# Nanobody design against a cell wall hydrolase from Clostridium estertheticum

Target sequence: MNLLARLITAEAGGESYIAQVAVGAVVMNRVKSSSFPNSISAVINQKYNGSYQFTCVQNGNIKRPAPASDVKAALAAINGTNPIKNALFFNNGVKKSGSIKIGNMIFM

Starting nanobody, numbered sequentially like the target: EVQLVESGGGQVETGGSLRLSCQASGSLSSLDAVAWFRQRPGKEREFVATIIIESGDTTYGSSVKGRFTISRDNAKSTVYLQMNSLKPEDTAVYYCYASWGSRDSWGQGTQVTVSS

The two are predicted to dock like this:
């Protein structure tokens, strides 16, 4: 719970509530996927070729405390709230075909 | 700033249906997403359904999937929640929510009461 909330704060702080829930939903989609580790902590701390999958883990921003609203967003995601279907990735880039845009964030 | 006005709430028997409306103050095309949330007595506000405006993609909370349908009418700047097979557990204040960019807005809510 606290780790997921801190991830949401680091990755989507300043975005709308539904975008914050969506970041949590990506983590939960990964937990359910056979292509990813099967726990929230393992997904968040996952490395590929020596690099963390989440920038906020790599640069230490995940250590910052989460506000109550992001704790609620994390709880919502853990309880199955999912506004982004099967998306397994997100970024702040340009919208691509088949992706879901919520505010400044792209989910694919 | 986008203003949201919900309507269509009321009292209905178990197994009945209601349709909620959420009218936005501007064009729906200016929004990223519109969603319905609800707050049941003594509970935190919870997700019910969302529609991504650009794509039309919809998603639903597990407790309402198969019973509720979110839809929209762009000409009327309105998003709907069709609620079928209603249960006493669906009794709640239903809130419309919209997001655009990094901003969002909530409606005032409409009461739905499902009698057993």
């Amino acid at each position: 719970m606290n780790l997921l909330a801190r991830l949401i704060t680091a990755e989507a702080g300043g975005e709308s509530y539904i975008a914050q829930v969506a970041v949590g939903a990506v983590v939960m989609n990964r937990v359910k996927s056979s292509s990813f580790p099967n726990s929230i902590s393992a997904v968040i701390n996952q490395k590929y070729n020596g690099s963390y999958q989440f920038t906020c883990v790599q640069n230490g921003n995940i250590k910052r405390p989460a506000p109550a609203s992001d704790v609620k967003a994390a709880l919502a995601a853990i309880n199955g709230t999912n506004p982004i279907k099967n998306a397994l990735f997100f970024n702040n880039g340009v919208k691509k075909s088949g992706s879901i845009k919520i505010g400044n964030m792209i989910f694919m | 700033e986008v203003q949201l006005v919900e309507s269509g709430g009321g009292q209905v028997e178990t197994g009945g249906s209601l349709r909620l409306s959420c009218q936005a103050s501007g064009s729906l095309s200016s929004l990223d997403a519109v969603a319905w949330f609800r707050q049941r007595p003594g509970k935190e506000r919870e997700f019910v359904a969302t529609i991504i405006i650009e794509s039309g993609d919809t998603t639903y909370g597990s407790s309402v999937k198969g019973r509720f349908t979110i839809s929209r009418d762009n000409a009327k700047s309105t998003v709907y929640l069709q609620m079928n097979s209603l249960k006493p557990e669906d009794t709640a204040v239903y809130y419309c929510y919209a997001s655009w960019g990094s901003r969002d807005s909530w409606g005032q809510g409409t009461q739905v009461t499902v009698s057993s």

All structures here are computed, and every effect on binding comes from calculation rather than experiment.

1. What does T59Y do? In the starting nanobody, CDR2 residue T59 hydrogen-bonds to the backbone of target N82 and rests against P83. The candidate ranks lower than the start and has no reliable binding pose. A tyrosine ring may be too large for the space beside this target loop.

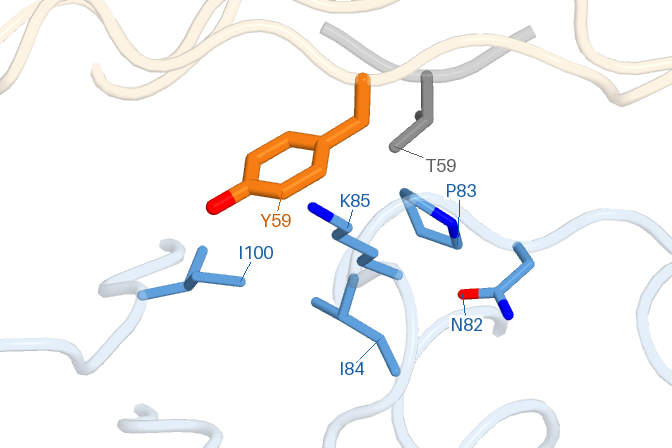
T59Y near target N82, P83, I84 and K85, with the old side chain gray, the new one orange and target residues blue. These views use one predicted model apiece and draw its polar contacts as dashes; the description keeps to bonds found in a majority of the models.

2. How do Y97G and G101M fare together in CDR3? Y97 lies against the target's helical residues Y17 and I18 and hydrogen-bonds to the backbone of both, while G101 only grazes target E15, G103 and N104. Predicted affinity decreases, and the model cannot place the nanobody with confidence. Removing the tyrosine's ring and hydroxyl is the likelier cause, although the methionine could contribute.

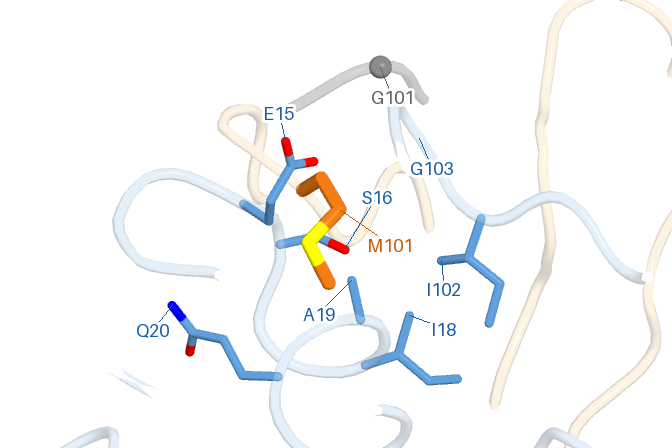
G101M, laid onto the earlier design's pose, near target E15, S16, I102 and G103.

3. What if the same positions receive Y97W and G101N? These replace the tyrosine that holds target Y17 and I18 and the glycine at the edge of the interface. This candidate ranks lower than the start, with an uncertain pose. Tryptophan is aromatic but larger and lacks the hydroxyl, so it may not reproduce the tyrosine's fit; the asparagine's share is unknown.

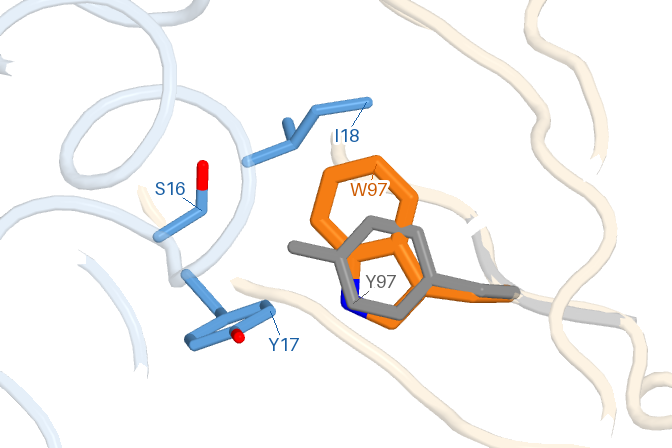
Y97W, laid onto the earlier design's pose, beside target S16, Y17 and I18.

4. What follows from I52W with D104N? CDR2 residue I52 sits against target strand residues I100 and I102, and CDR3 residue D104 touches target S16 and hydrogen-bonds to the Y17 backbone. Predicted affinity decreases, and no dependable pose emerges. Tryptophan might crowd the strand, or the neutral amide might be a poorer backbone partner than aspartate.

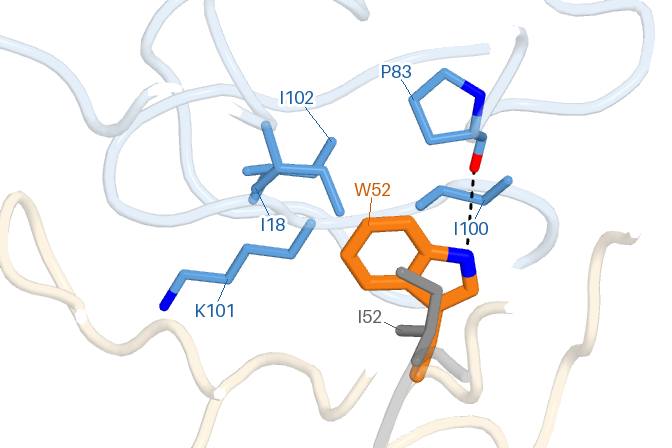
I52W among target I18, P83, I100 and I102.

5. Where does T59V with Y97P rank? T59 contacts the target loop at N82 and P83, and Y97 contacts the helix at Y17 and I18. The pair ranks below the start and leaves the binding mode unresolved. Valine is close to threonine in shape, whereas proline removes the aromatic ring and constrains the backbone, making Y97P the stronger suspect.

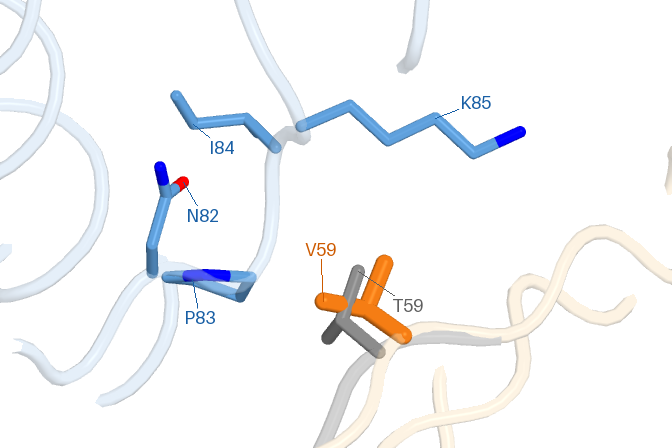
T59V beside target N82, P83, I84 and K85.

6. What is the effect of D104E alone? The aspartate rests on target S16 and bonds to the backbone of Y17. Predicted affinity decreases, with no trustworthy pose. Glutamate keeps the charge and adds one methylene, so reach probably matters here: the shorter side chain may put its carboxylate at just the distance the backbone requires.

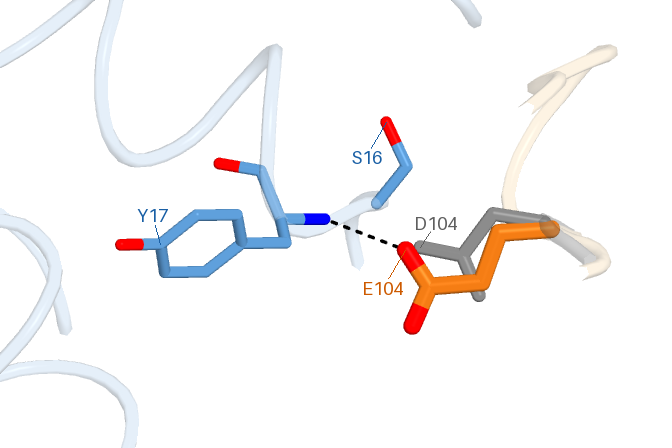
D104E next to target S16 and Y17.

7. What happens when R103S accompanies D104E? CDR3 residue R103 only brushes target S16, beside the contacts D104 makes with S16 and Y17. The candidate ranks lower than the start, and its placement is uncertain. D104E has this effect by itself, so the result shows little about serine except that it does not compensate.

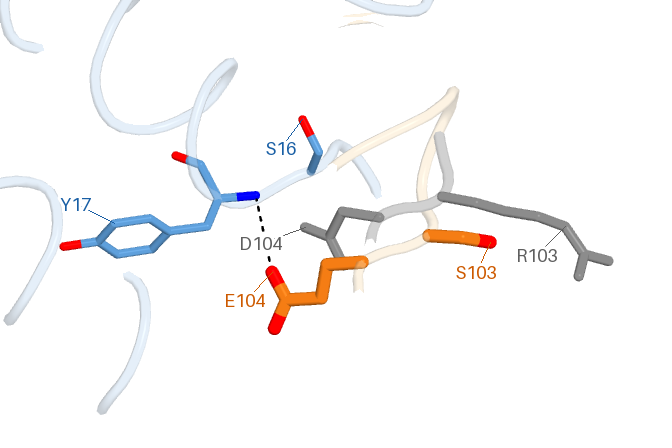
D104E and R103S near target S16 and Y17.

8. How does CDR2 respond to I52Y and T58E? I52 lies on target I100 and I102, while T58 scarcely reaches target K85. The candidate ranks higher and becomes the best design so far. Y52 keeps both isoleucine contacts and adds a hydrogen bond to the target's P83 backbone, while E58 remains peripheral. Binder T50 shifts from target P83 to I18, binder S102 gains contact with E15, and binder E54 loses its packing on K95. Tyrosine plausibly suits a hydrophobic patch bordered by a backbone carbonyl, though the mutations are not separated.

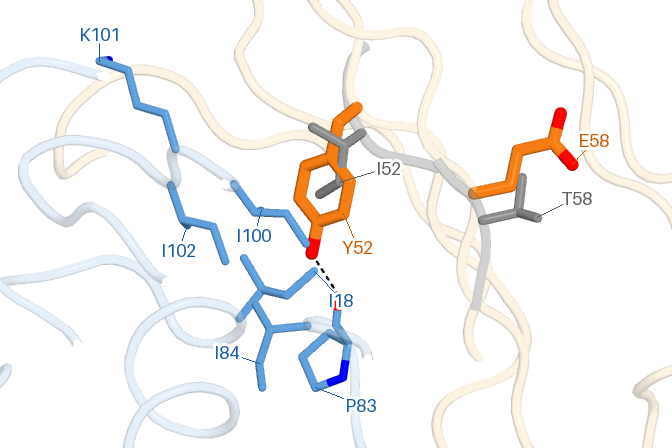
I52Y and T58E, with target I18, P83, I84, I100 and I102.

9. What comes of Y52I with W100R? Y52 touches target I100 and I102 and bonds to the P83 backbone; CDR3 residue W100 has no consistent target contact. Predicted affinity decreases relative to candidate 8. I52 keeps the hydrophobic contacts without the hydrogen bond, and R100 finds no steady partner. Among other shifts, binder T50 returns from target I18 to P83, and Y97 loses its bond to target Y17. This supports a role for Y52, although W100R could act indirectly.

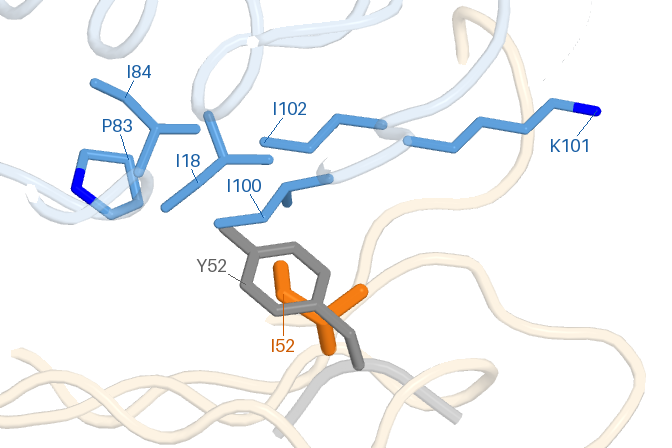
Y52I among target I18, P83, I100 and I102.

10. How do E58G and Y97N compare with candidate 8? E58 is barely in contact with target K85, whereas Y97 both packs and hydrogen-bonds at target Y17 and I18. This candidate ranks far lower and has no convincing pose. Asparagine can form hydrogen bonds but lacks tyrosine's reach and broad ring, a likely explanation; glycine may also loosen CDR2.

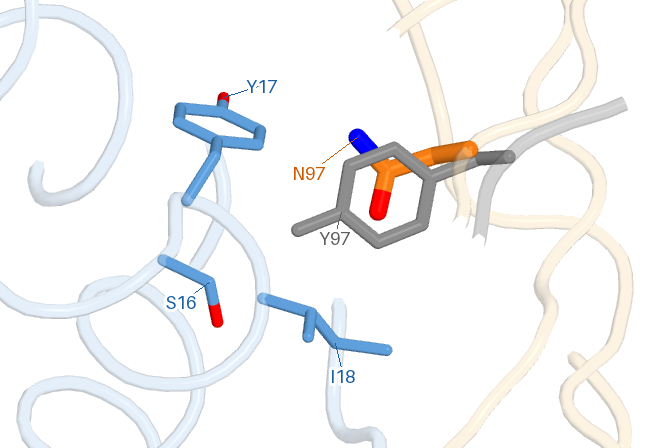
Y97N beside target S16, Y17 and I18.

11. What do D57N and G101E bring? CDR2 residue D57 lies against target K85 and forms a salt bridge with it, and G101 skims target E15, G103 and N104. Predicted affinity increases, making this the best design so far. N57 gives up the salt bridge and only grazes K85 and I100, while E101 lightly touches E15 and G103. Elsewhere, binder E54 forms a salt bridge with target K95, and binder S102 hydrogen-bonds to target E15 and N104. The mutated residues' own contacts do not explain the gain, which may come from these adjustments nearby.

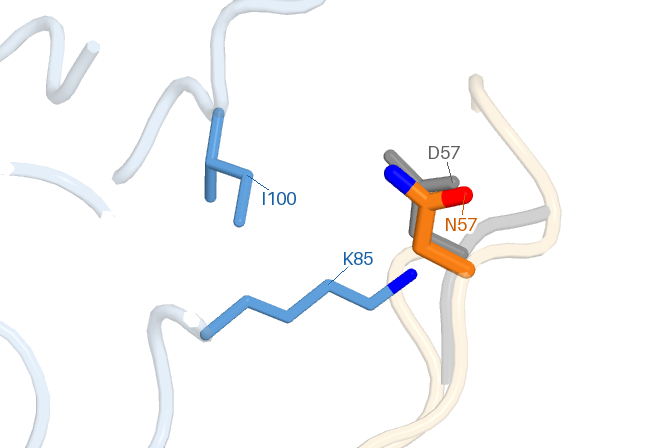
D57N near target K85 and I100.

12. What is the result of N57D with Y97K? N57 makes only glancing contact with target K85 and I100, and Y97 still holds target Y17 and I18. Predicted affinity decreases sharply from candidate 11, and the pose becomes unreliable. Earlier designs dock with D57, which points toward the lysine: a flexible, positive side chain is probably a poor substitute for a ring against these hydrophobic residues.

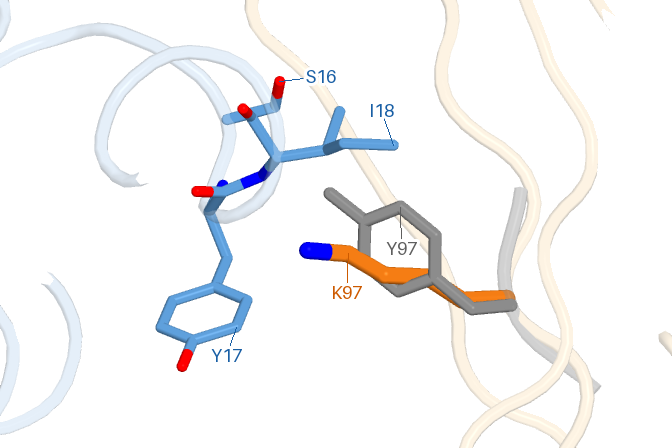
Y97K, laid onto the earlier design's pose, beside target S16, Y17 and I18.

13. How does the CDR2 pair T50L and E54W fare? T50 rests on target I18, and E54 makes the salt bridge with target K95. The candidate ranks far below the best design so far, with no settled pose. Leucine may be too long for the space beside I18, or tryptophan may fit poorly at a polar edge; either could be responsible.

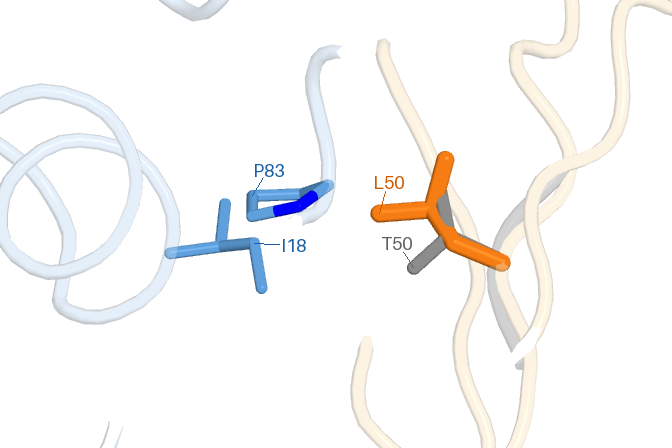
T50L beside target I18 and P83.

14. What does T59I do by itself? In candidate 11, T59 lies against target P83 and K85. The candidate ranks higher and takes over as the best design so far. I59 keeps both contacts and adds target I84. Isoleucine retains threonine's branching while offering more nonpolar surface, which probably fills the space along this loop without the bulk of the tyrosine in candidate 1.

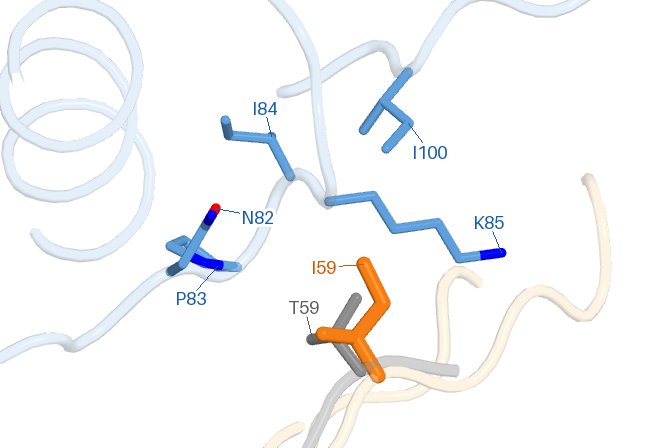
I59 replacing threonine in the T59I close-up, beside target N82, P83, I84 and K85.

15. What about Y97L with S99T in CDR3? Y97 packs and hydrogen-bonds at target Y17 and I18, while S99 sits at the fringe of target S16, I18 and I102. Predicted affinity decreases greatly relative to candidate 14, and no credible pose is found. Leucine is hydrophobic but has neither the flat ring nor the hydroxyl, suggesting that nonpolar contact alone is insufficient. Threonine's extra methyl group could also interfere.

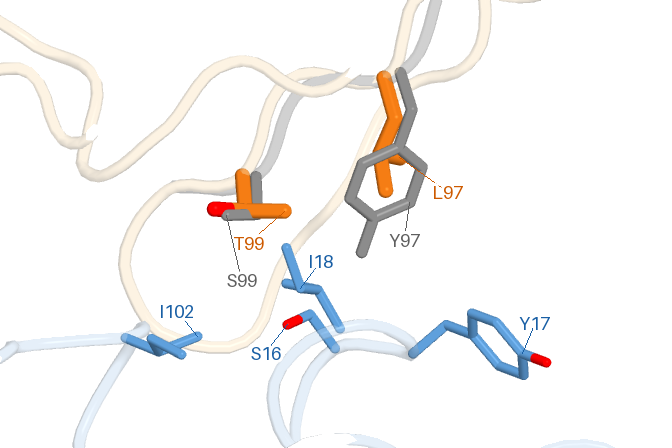
Y97L and S99T near target S16, Y17, I18 and I102.

16. Where do T50V and N57P leave the design? In candidate 14, T50 only just reaches target I18, and N57 only just reaches target K85. The candidate ranks higher, becoming the best design so far. V50 now packs against I18 and P57 against K85 and I100, although binder E54 loses its salt bridge with K95. Compact nonpolar side chains seem to close both gaps, and proline may also stiffen CDR2, but their separate contributions are unknown.

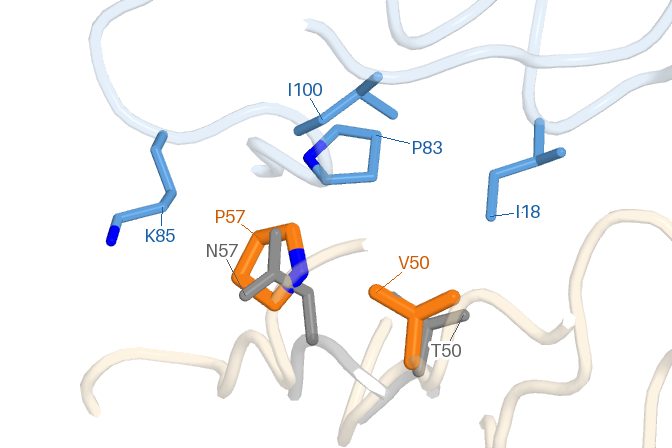
N57P and T50V, with target I18, P83, K85 and I100.

Candidate 16 is the best design overall. It carries T50V, I52Y, D57P, T58E, T59I and G101E, ranks far higher than the start, and has a confidently predicted interface.

Final sequence: EVQLVESGGGQVETGGSLRLSCQASGSLSSLDAVAWFRQRPGKEREFVAVIYIESGPEIYGSSVKGRFTISRDNAKSTVYLQMNSLKPEDTAVYYCYASWESRDSWGQGTQVTVSS

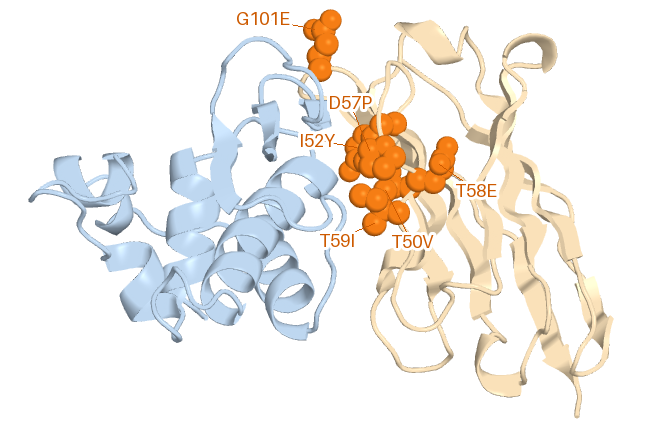
The final complex, with the target pale blue, the binder pale orange and side chains that differ from the start as orange spheres.

At the target helix, the predictions favor keeping binder Y97, which combines packing on Y17 and I18 with backbone hydrogen bonds, and the short acidic D104 beside target S16 and Y17. Every candidate that replaces Y97 ranks lower, though each carries a second mutation. Framework F37 adds contact with target Y17, and a small branched residue, V50, meets I18.

Along the target's T81 to K85 loop and the neighboring strand, the predictions favor closely fitted, mostly nonpolar side chains. Binder F47 covers T81 and P83, I59 spans P83 to K85, and P57 meets K85 and I100. Binder Y52 lies on I100 and I102 while bonding to the P83 backbone. Polar contacts complete the final interface: binder D32 with target K101 and G103, S55 with target K95, and S102 with target N104. The salt bridges from binder positions 57 and 54 appear dispensable, and E58 and E101 have no demonstrated role of their own.

The predictions argue against replacing Y97, lengthening D104 to glutamate, or placing a ring as large as tyrosine at 59. Leucine at 50 and tryptophan at 52 or 54 also warrant caution, although each is tested only alongside another mutation.